Q: What surface does this minibinder cover on its target, a NIPSNAP domain-containing protein from Gammaproteobacteria?

The target sequence is: MQKRLTKWFLTALALSFSLGASAEVLEVYNWKAHPGKAQQMYDTMAKAKAIQESVGISVDVFNLQVGSDMTVDYVLRFDSMADWGAKKDAINTNPKWMALWAESSAAGNADLQSSLVGINLDPSIMADDFDNLVVYNVFVWQPSPGQAANLVARMIEAKAIHEDLGARIDIYSEGVGGTGNYHYVISAKSWTELAAVNTRMSESKAWSAFQAANDPNAATLIRSFSGQRAPL

The starting binder is: KITPEELDRFLREFRRELREDLARAGSEEELAQVFYAYMNFVQNLYLDQNRRYGLDDRSQELFREAIRAVGAEYLRALKEMS

Predicted structure:
């Protein structure tokens, strides 16, 4: 038993860890419900959220809309990489969590589409700095070889410009589960507020000048999509 | 890339070992360790193979069956222990 358990466990552990900064860390699990099973998936997610919150994990659920195949992001947030490790240990030994995970797996109502760790580039952001954010647009950028540091510097500068226009911006580097891309997230309390921010960006001379200086070969936009907080 | 026939054989062995390891577990903690190891393995293998190659319908169903089995067999073993 122990040798077989070690065999399967060590194979799973071959998926390496990246140690991150002390900023907010997230895990994102993207799910697609089987036809006719969406409500059962949401019911399971509500139960999962309650259990994970009982051990101090911040959980948000988002319906992905434009740019997605109508999937759902189940998002866990942590205050730091150290908090991530401690709370992962706590949840993975929680009997209610193990039972729910086994029950939902046996029921088979949804397929996992992807999962990844994201590390916020702003060390001042904590897991509870997202409670009032309801909608977002995400832009996933793949840096050209050797251009990651340049892309990060440009994103940080873009963030400052957008924040002067009243936007909420979060930039994530991909950790485990990702392929080295960067996620630029524009969030708001409503679609109306997001639209107003987008309008101010389109009218901004500072933003236009910044964009005019961009090197079009430094990175590729590989994906963009929108999401809205599910009422869980 | 693994063929559906190769995948089927592999997942039958996976499920056989799962049942044996659950049967040998002497505590709820050991049952949970078996569940965690097998579920993480099969979910990660599914994601890896689907992302790299795209799974045909048969291979997709074989993975779904294996994932359901990890959950169902753990619950059965847990109930029998209590």
């Amino acid at each position: 038993m122990q040798k077989r358990l070690t065999k399967w466990f060590l194979t799973a552990l071959a998926l390496s860890f990246s140690l991150g900064a002390s900023a907010e860390v997230l895990e994102v699990y993207n799910w697609k419900a089987h036809p006719g099973k969406a409500q059962q998936m949401y019911d399971t997610m509500a139960k999962a959220k309650a259990i994970q919150e009982s051990v101090g994990i911040s959980v948000d659920v988002f319906n992905l809309q434009v740019g997605s195949d109508m999937t759902v992001d189940y998002v866990l947030r942590f205050d730091s990489m150290a908090d991530w490790g401690a709370k992962k240990d706590a949840i993975n030994t929680n009997p209610k969590w193990m039972a729910l995970w086994a029950e939902s797996s046996a029921a088979g109502n949804a397929d996992l589409q992807s999962s990844l760790v994201g590390i916020n580039l702003d060390p001042s952001i904590m897991a509870d700095d997202f409670d009032n954010l309801v909608v977002y647009n995400v832009f996933v950028w793949q840096p050209s070889p050797g251009q990651a540091a340049n892309l990060v510097a440009r994103m940080i500068e873009a963030k400052a410009i957008h924040e002067d226009l009243g936007a909420r911006i979060d930039i994530y580097s991909e950790g485990v589960g990702g392929t080295g891309n960067y996620h630029y997230v524009i969030s708001a309390k409503s679609w109306t507020e997001l639209a107003a921010v987008n309008t101010r960006m389109s009218e901004s001379k500072a933003w236009s000048a910044f964009q005019a200086a961009n090197d079009p070969n430094a990175a590729t936009l590989i994906r963009s999509f929108s999401g809205q907080r599910a009422p869980l | 890339k693994i063929t559906p026939e190769e995948l089927d054989r592999f997942l039958r062995e996976f499920r056989r070992e799962l049942r044996e390891d659950l049967a040998r577990a002497g505590s709820e903690e050991e049952l949970a360790q078996v569940f965690y190891a097998y579920m993480n393995f099969v979910q990660n293998l599914y994601l890896d193979q689907n992302r790299r190659y795209g799974l045909d319908d048969r291979s997709q169903e074989l993975f779904r069956e294996a994932i359901r089995a990890v959950g169902a067999e753990y619950l059965r073993a847990l109930k029998e222990m209590s």

A: It covers a helical stretch of the target, from about Asn92 to Ala106, and the strand that follows, around Asp111 to Gln113. The binder meets this surface with its second and third helices. All structures and binding outcomes here are computed, not measured in experiments.

Q: With the starting binder as the baseline, what does histidine in place of Arg64 do?

A: That mutation is expected to hurt. Arg64, on the binder's third helix, lies against the target's Asp111 and forms a salt bridge with it. Histidine, shorter and mostly uncharged, keeps the contact but loses the bridge, which may explain the cost. A new contact between binder Leu47 and target Ser114 does not make up for it.

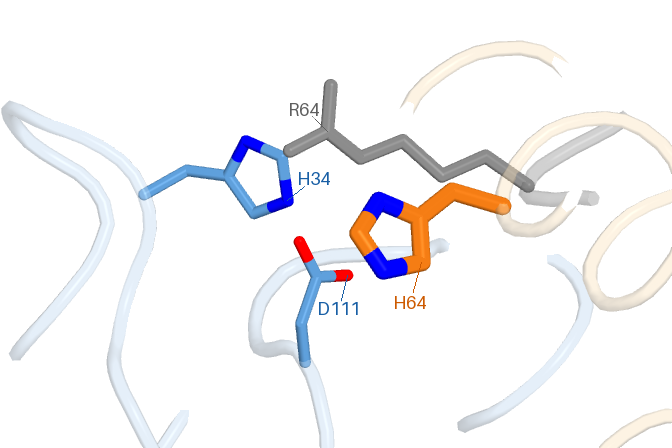
Histidine (orange) in place of Arg64 (gray), with the target's His34 and Asp111 in blue. Here and below, any dashes link polar atoms that lie close in one sampled model; the discussion ignores those that don't recur across predictions.

Q: What about lysine in place of Arg19?

A: Predicted binding stays about the same. This position is on the binder's first helix, and neither side chain makes lasting contact with the target. The baseline keeps its arginine.

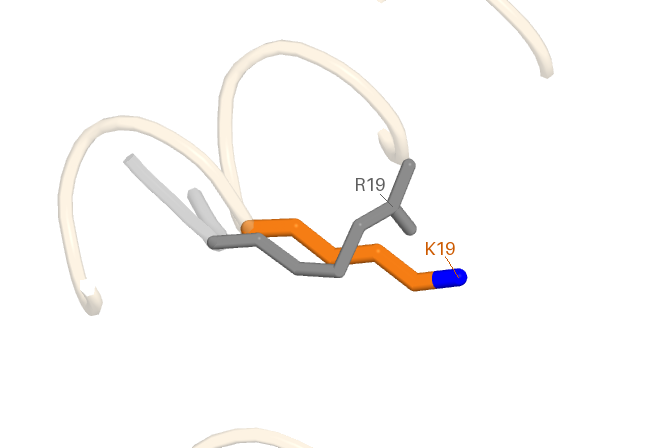
Lysine in place of Arg19, with no target residue near enough to show.

Q: And methionine in place of Ala32?

A: This is expected to help, and the candidate becomes the baseline. Ala32, on the binder's second helix, only grazes the target's Met98. Methionine reaches farther and settles against Thr93, Pro95 and Met98. Its flexible, nonpolar side chain probably covers a largely hydrophobic patch that alanine leaves open.

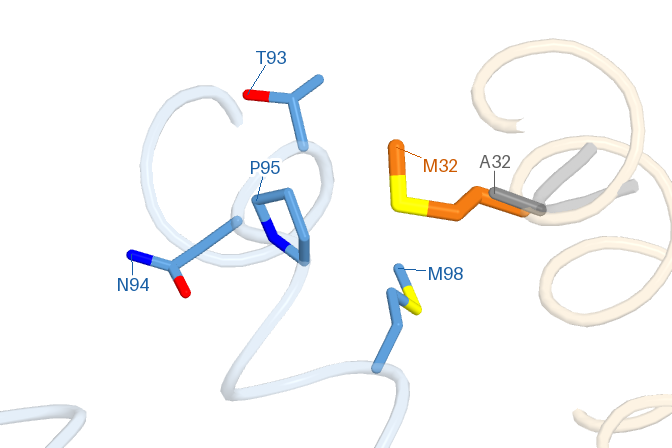
Methionine in place of Ala32, beside target residues Thr93, Asn94, Pro95 and Met98.

Q: With Met32 carried forward, how does alanine in place of Leu47 fare?

A: It is expected to hurt badly. From the second helix, Leu47 rests on the target strand at Leu112, Gln113 and Ser114. Alanine no longer reaches Ser114 and has much less nonpolar surface to bury, a likely reason for the drop. Elsewhere, binder Met39 gains contact with target Ser105, while binder Gln43 and Asn44 form hydrogen bonds to target Trp101 and Ser115, respectively. These gains do not compensate, so Leu47 stays.

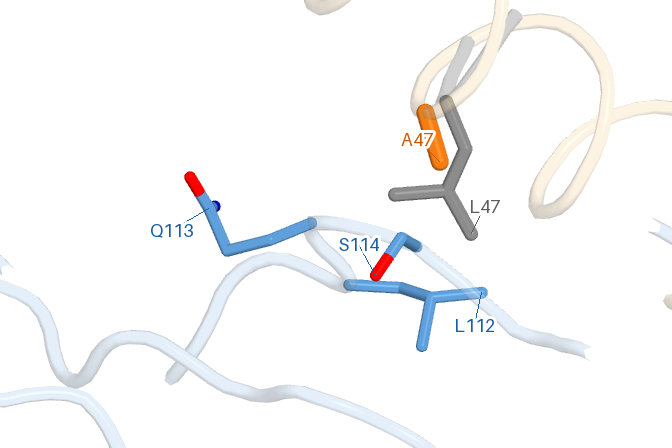
Alanine in place of Leu47 near target Leu112, Gln113 and Ser114, with the old binder overlaid on the new pose.

Q: What happens with glycine in place of Lys1?

A: No real change is expected. The residue sits in a loop at the very start of the binder and has no stable contact with the target in either form. The mutation is not kept.

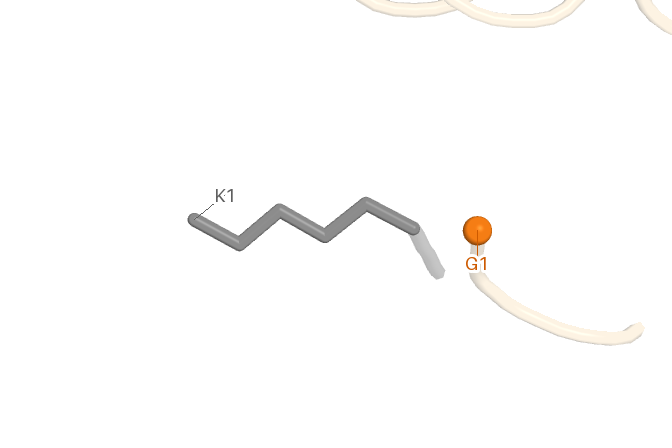
Glycine in place of Lys1, with no target residue within drawing distance.

Q: Suppose a candidate has isoleucine in place of Met39 and leucine in place of Gly71?

A: Together they are expected to hurt severely. In the baseline, Met39 on the second helix leans on the target's Trp101, and Gly71 on the third just brushes its Ala102, Ser105 and Ala106. The candidate cannot be placed reliably on the target, so its contacts are unknown. Leucine may be too bulky where the helices approach closely, or branched isoleucine may fit the tryptophan poorly, but the effects cannot be separated.

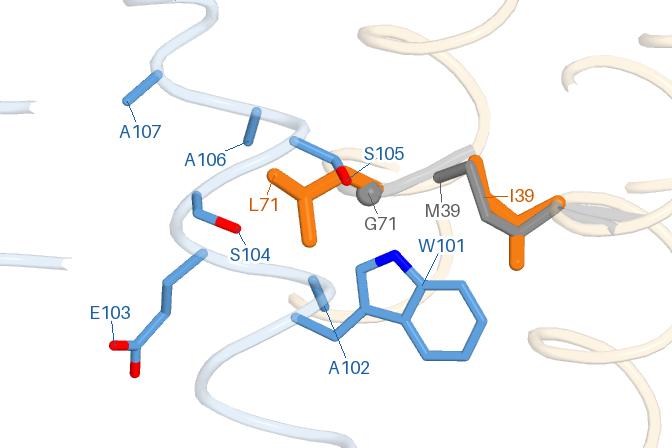
Leucine in place of Gly71 and isoleucine in place of Met39, overlaid on the baseline pose beside target residues Trp101 through Ala107.

Q: How about tyrosine in place of Arg68, with alanine in place of Leu75?

A: This pair is also expected to hurt greatly. Both positions lie on the third helix, where Arg68 touches the target's Gly108 and Leu75 covers its Ala102 and Glu103. No dependable arrangement of the complex emerges after the mutations. A rigid ring at one site and lost bulk at the other are both plausible causes, and neither can be singled out.

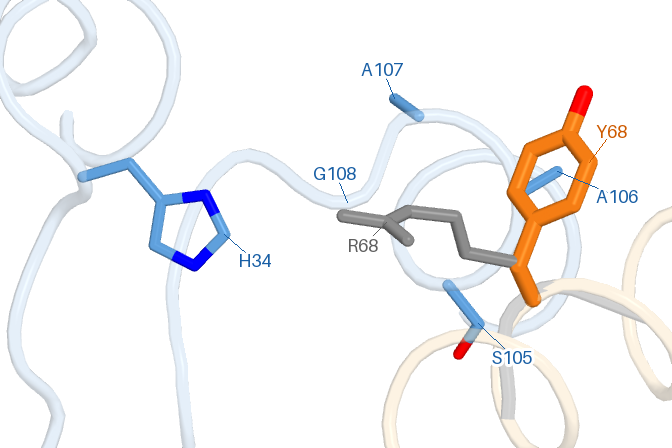
Tyrosine in place of Arg68, overlaid on the baseline pose near target His34 and Ser105 through Gly108.

Q: What comes of methionine in place of Gln43 and glutamine in place of Arg64?

A: The combination is expected to hurt. Gln43, on the second helix, only skims the target's Trp31 and Leu112, whereas methionine fits against Trp101 and Leu112. Binder Tyr36 also gains a hydrogen bond to target Asn92, and binder Tyr46 gains one to the backbone of target Leu112. However, neutral Gln64 touches target Asp111 without a salt bridge, and binder Leu47 loses contact with target Gln113. The losses seem to outweigh the gains, though each mutation's share is unclear.

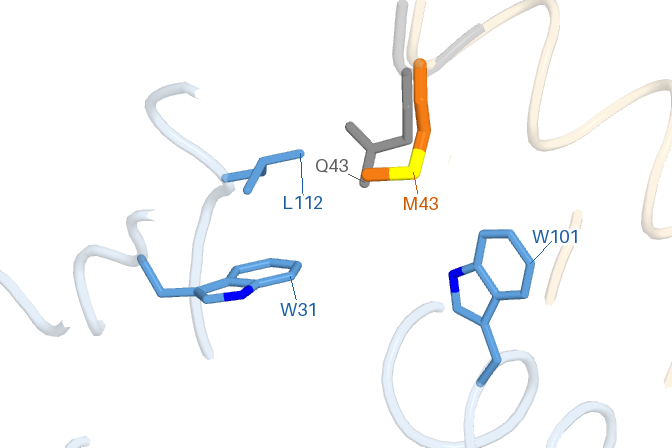
Methionine in place of Gln43, with the target's Trp31, Trp101 and Leu112.

Q: And histidine in place of Tyr36, together with serine in place of Arg64?

A: The predicted result is roughly level with the baseline, which stays as it is. Tyr36, on the second helix, contacts the target's Asn92 and Trp101. Histidine keeps those contacts, adds Met98 and forms a hydrogen bond to the backbone of Asn92. Serine gives up the salt bridge and hardly reaches target Asp111. A gain at position 36 may offset a loss at 64, but neither mutation is seen alone.

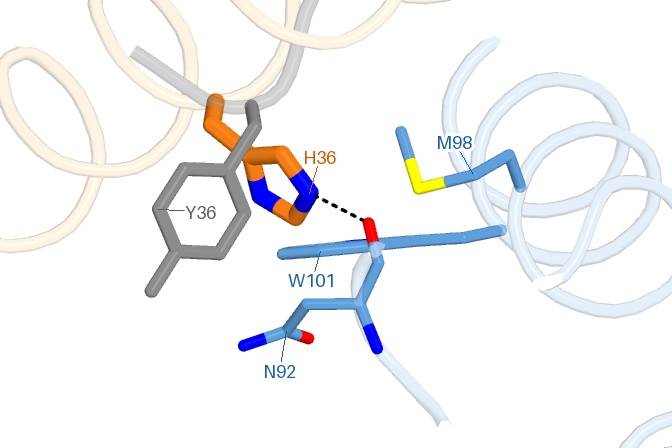
Histidine in place of Tyr36, next to target Asn92, Met98 and Trp101.

Q: What if valine is in place of Met39 and tyrosine in place of Arg64?

A: That is expected to hurt a great deal. The baseline has Met39 against target Trp101 and Arg64 paired with target Asp111, while this candidate has no trustworthy placement. Valine lacks methionine's reach and tyrosine lacks arginine's charge, so either or both could be responsible.

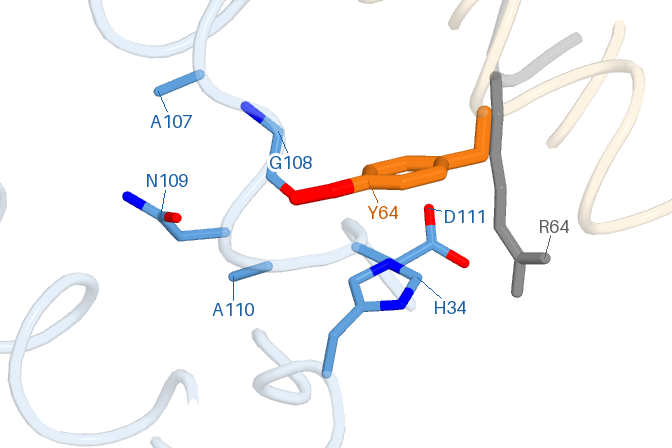
Tyrosine in place of Arg64, with target His34 and Ala107 through Asp111.

Q: How does asparagine in place of Tyr74 compare with the baseline?

A: On its own, it is expected to hurt sharply. Tyr74, on the third helix, lies against the target's Ala102, whereas the small, polar asparagine holds no consistent contact. The aromatic ring probably supplies useful nonpolar cover for the target helix. Binder Met32 picks up contact with target Asn94, but that is not enough.

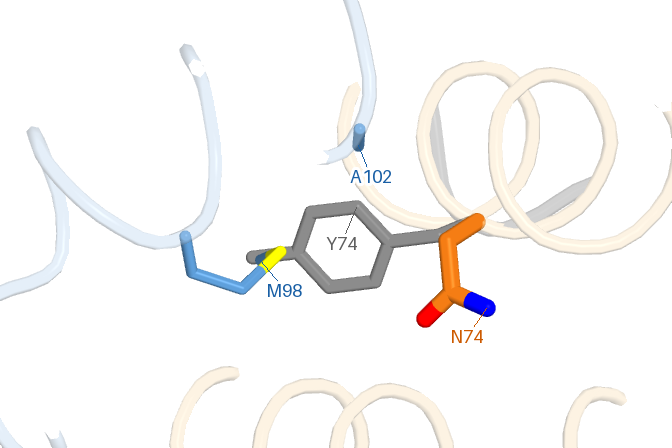
Asparagine in place of Tyr74, near the target's Met98 and Ala102.

Q: What does arginine in place of Leu75 do?

A: It too is expected to hurt badly. Arginine still touches the target's Ala102 and Glu103, as leucine does, but no salt bridge to the glutamate appears. Binder Met32 also loses contact with target Pro95. The likely problem is a charged group at a site better suited to a compact hydrophobic one, since a nearby opposite charge does not guarantee a pairing.

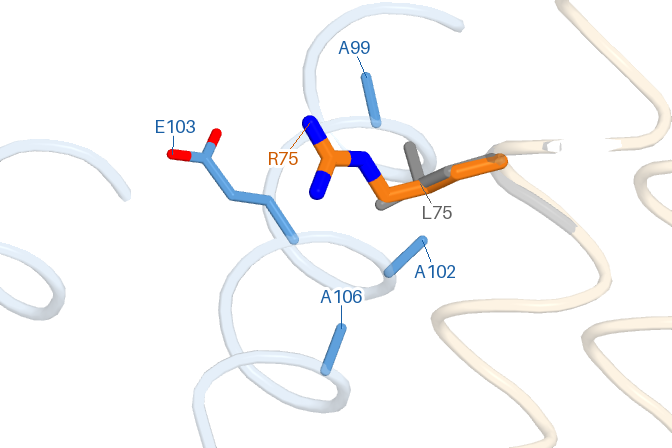
Arginine in place of Leu75, with target Ala99, Ala102, Glu103 and Ala106.

Q: And glutamine in place of Leu75?

A: Again, the mutation is expected to hurt heavily. Glutamine stays against target Ala102 but loses Glu103. Because a neutral polar residue also fares poorly, charge alone is unlikely to be the explanation, and leucine's shape and nonpolar character appear to matter. That also fits the earlier candidate with alanine here, although it carries another mutation.

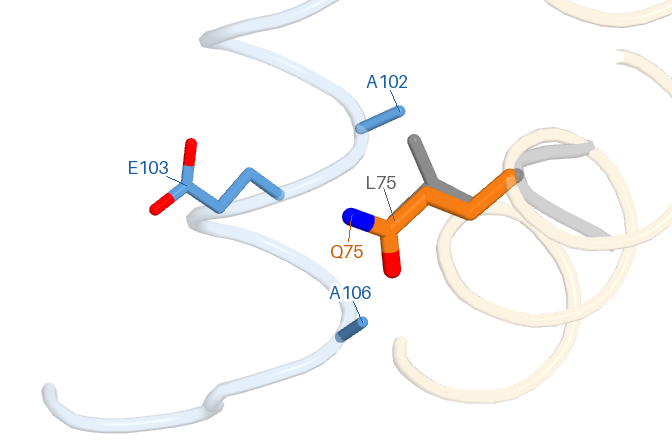
Glutamine in place of Leu75 near target Ala102, Glu103 and Ala106, with the old binder overlaid on the new pose.

Q: What about lysine in place of Tyr46, plus alanine in place of Gly71?

A: These are expected to hurt by a wide margin. Tyr46, on the second helix, lightly touches the target's Asp111 and Leu112, and lysine forms a salt bridge with Asp111. Alanine presses against target Ala102, Ser105 and Ala106, which glycine only brushes, while binder Met32 loses target Pro95. These mostly added contacts do not explain so large a drop. Crowding at position 71 would fit the leucine candidate too, but both candidates include a second mutation.

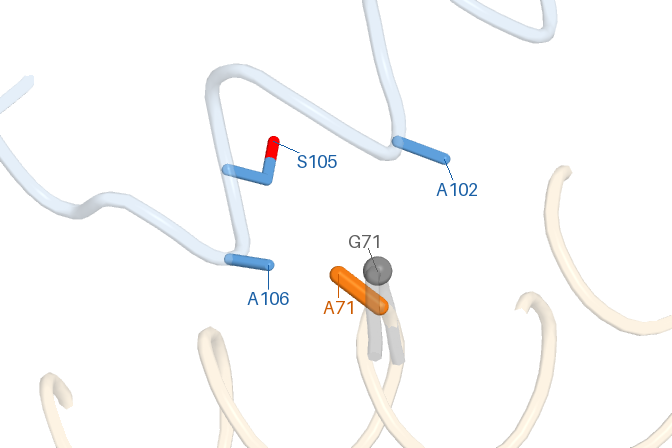
Alanine in place of Gly71, facing the target's Ala102, Ser105 and Ala106.

Q: What is the effect of tryptophan in place of Leu47?

A: This mutation is expected to hurt severely. Leucine lies along the target's Leu112, Gln113 and Ser114, but with tryptophan the binder's position is too uncertain to assign contacts. The large, rigid rings may not fit against the strand. Since alanine also fares badly here, the site seems to suit a nonpolar side chain of about leucine's size.

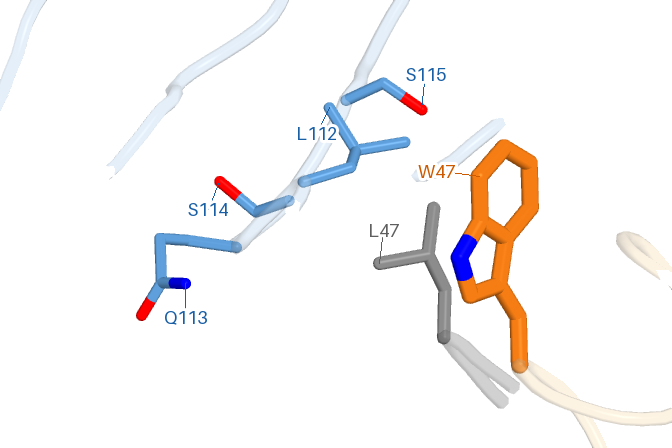
Tryptophan in place of Leu47, with target Leu112, Gln113, Ser114 and Ser115.

Q: How does a candidate fare with threonine in place of Asn40 and leucine in place of Gln60?

A: The pair is expected to help greatly, and it joins Met32 in the new baseline. Before and after, position 40 on the second helix only grazes target Trp101, and position 60 on the third only grazes target Asp111, so their own contacts do not explain the gain. The visible change is at binder Tyr46, which now nestles against target Leu112 and forms a hydrogen bond to its backbone. The mutations may subtly adjust how the helices sit, though neither can take the credit alone. That hydrogen bond also appears in the poorer candidate with Met43 and Gln64, so it is no guarantee by itself.

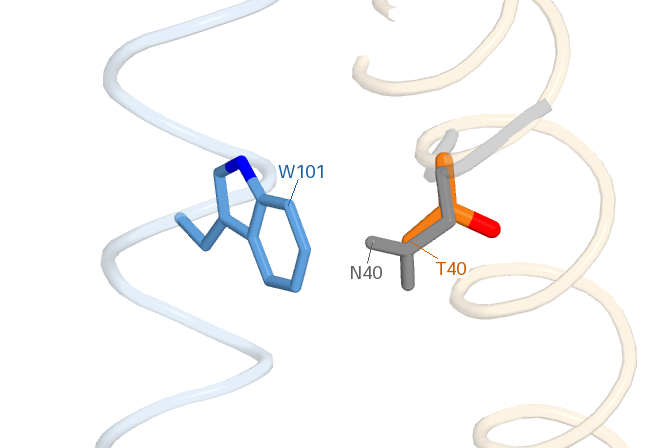
Threonine in place of Asn40, beside the target's Trp101.

Q: Which design comes out best overall?

A: The one with methionine in place of Ala32, threonine in place of Asn40 and leucine in place of Gln60. Its predicted binding is far better than the starting binder's, and its interface is modelled with confidence.

Its sequence is: KITPEELDRFLREFRRELREDLARAGSEEELMQVFYAYMTFVQNLYLDQNRRYGLDDRSLELFREAIRAVGAEYLRALKEMS

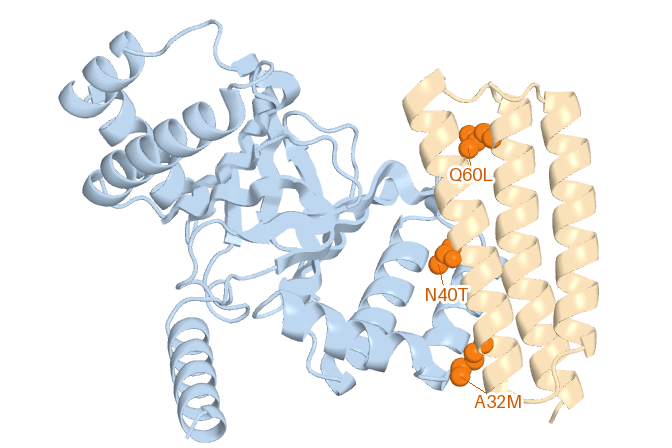
The whole final complex, with the target in pale blue, the binder in pale orange and the side chains that differ from the start as orange spheres.

Q: So what does this target want from a binder?

A: The predictions favor nonpolar and aromatic cover over the target's helical stretch. On the binder's second helix, that means a long side chain such as Met32 against target Pro95 and Met98, with Phe35, Tyr36 and Met39 gathered around target Trp101. On the third helix, it means Tyr74 and Leu75 over target Ala102.

Along the target strand, they favor binder Leu47 against Leu112 and Gln113, binder Tyr46 reaching the Leu112 backbone, and a positive binder Arg64 paired with Asp111. In the best design, that arginine also forms a hydrogen bond to target His34. Serine there is tolerated alongside binder His36, and binder Thr40 and Leu60 are favored as a pair.

The predictions argue against a much smaller or much bulkier side chain in place of binder Leu47, and against a small polar residue at 74 or a polar or charged one at 75. Less certainly, because the evidence comes from paired mutations, they favor keeping glycine at 71 and avoiding isoleucine or valine at 39.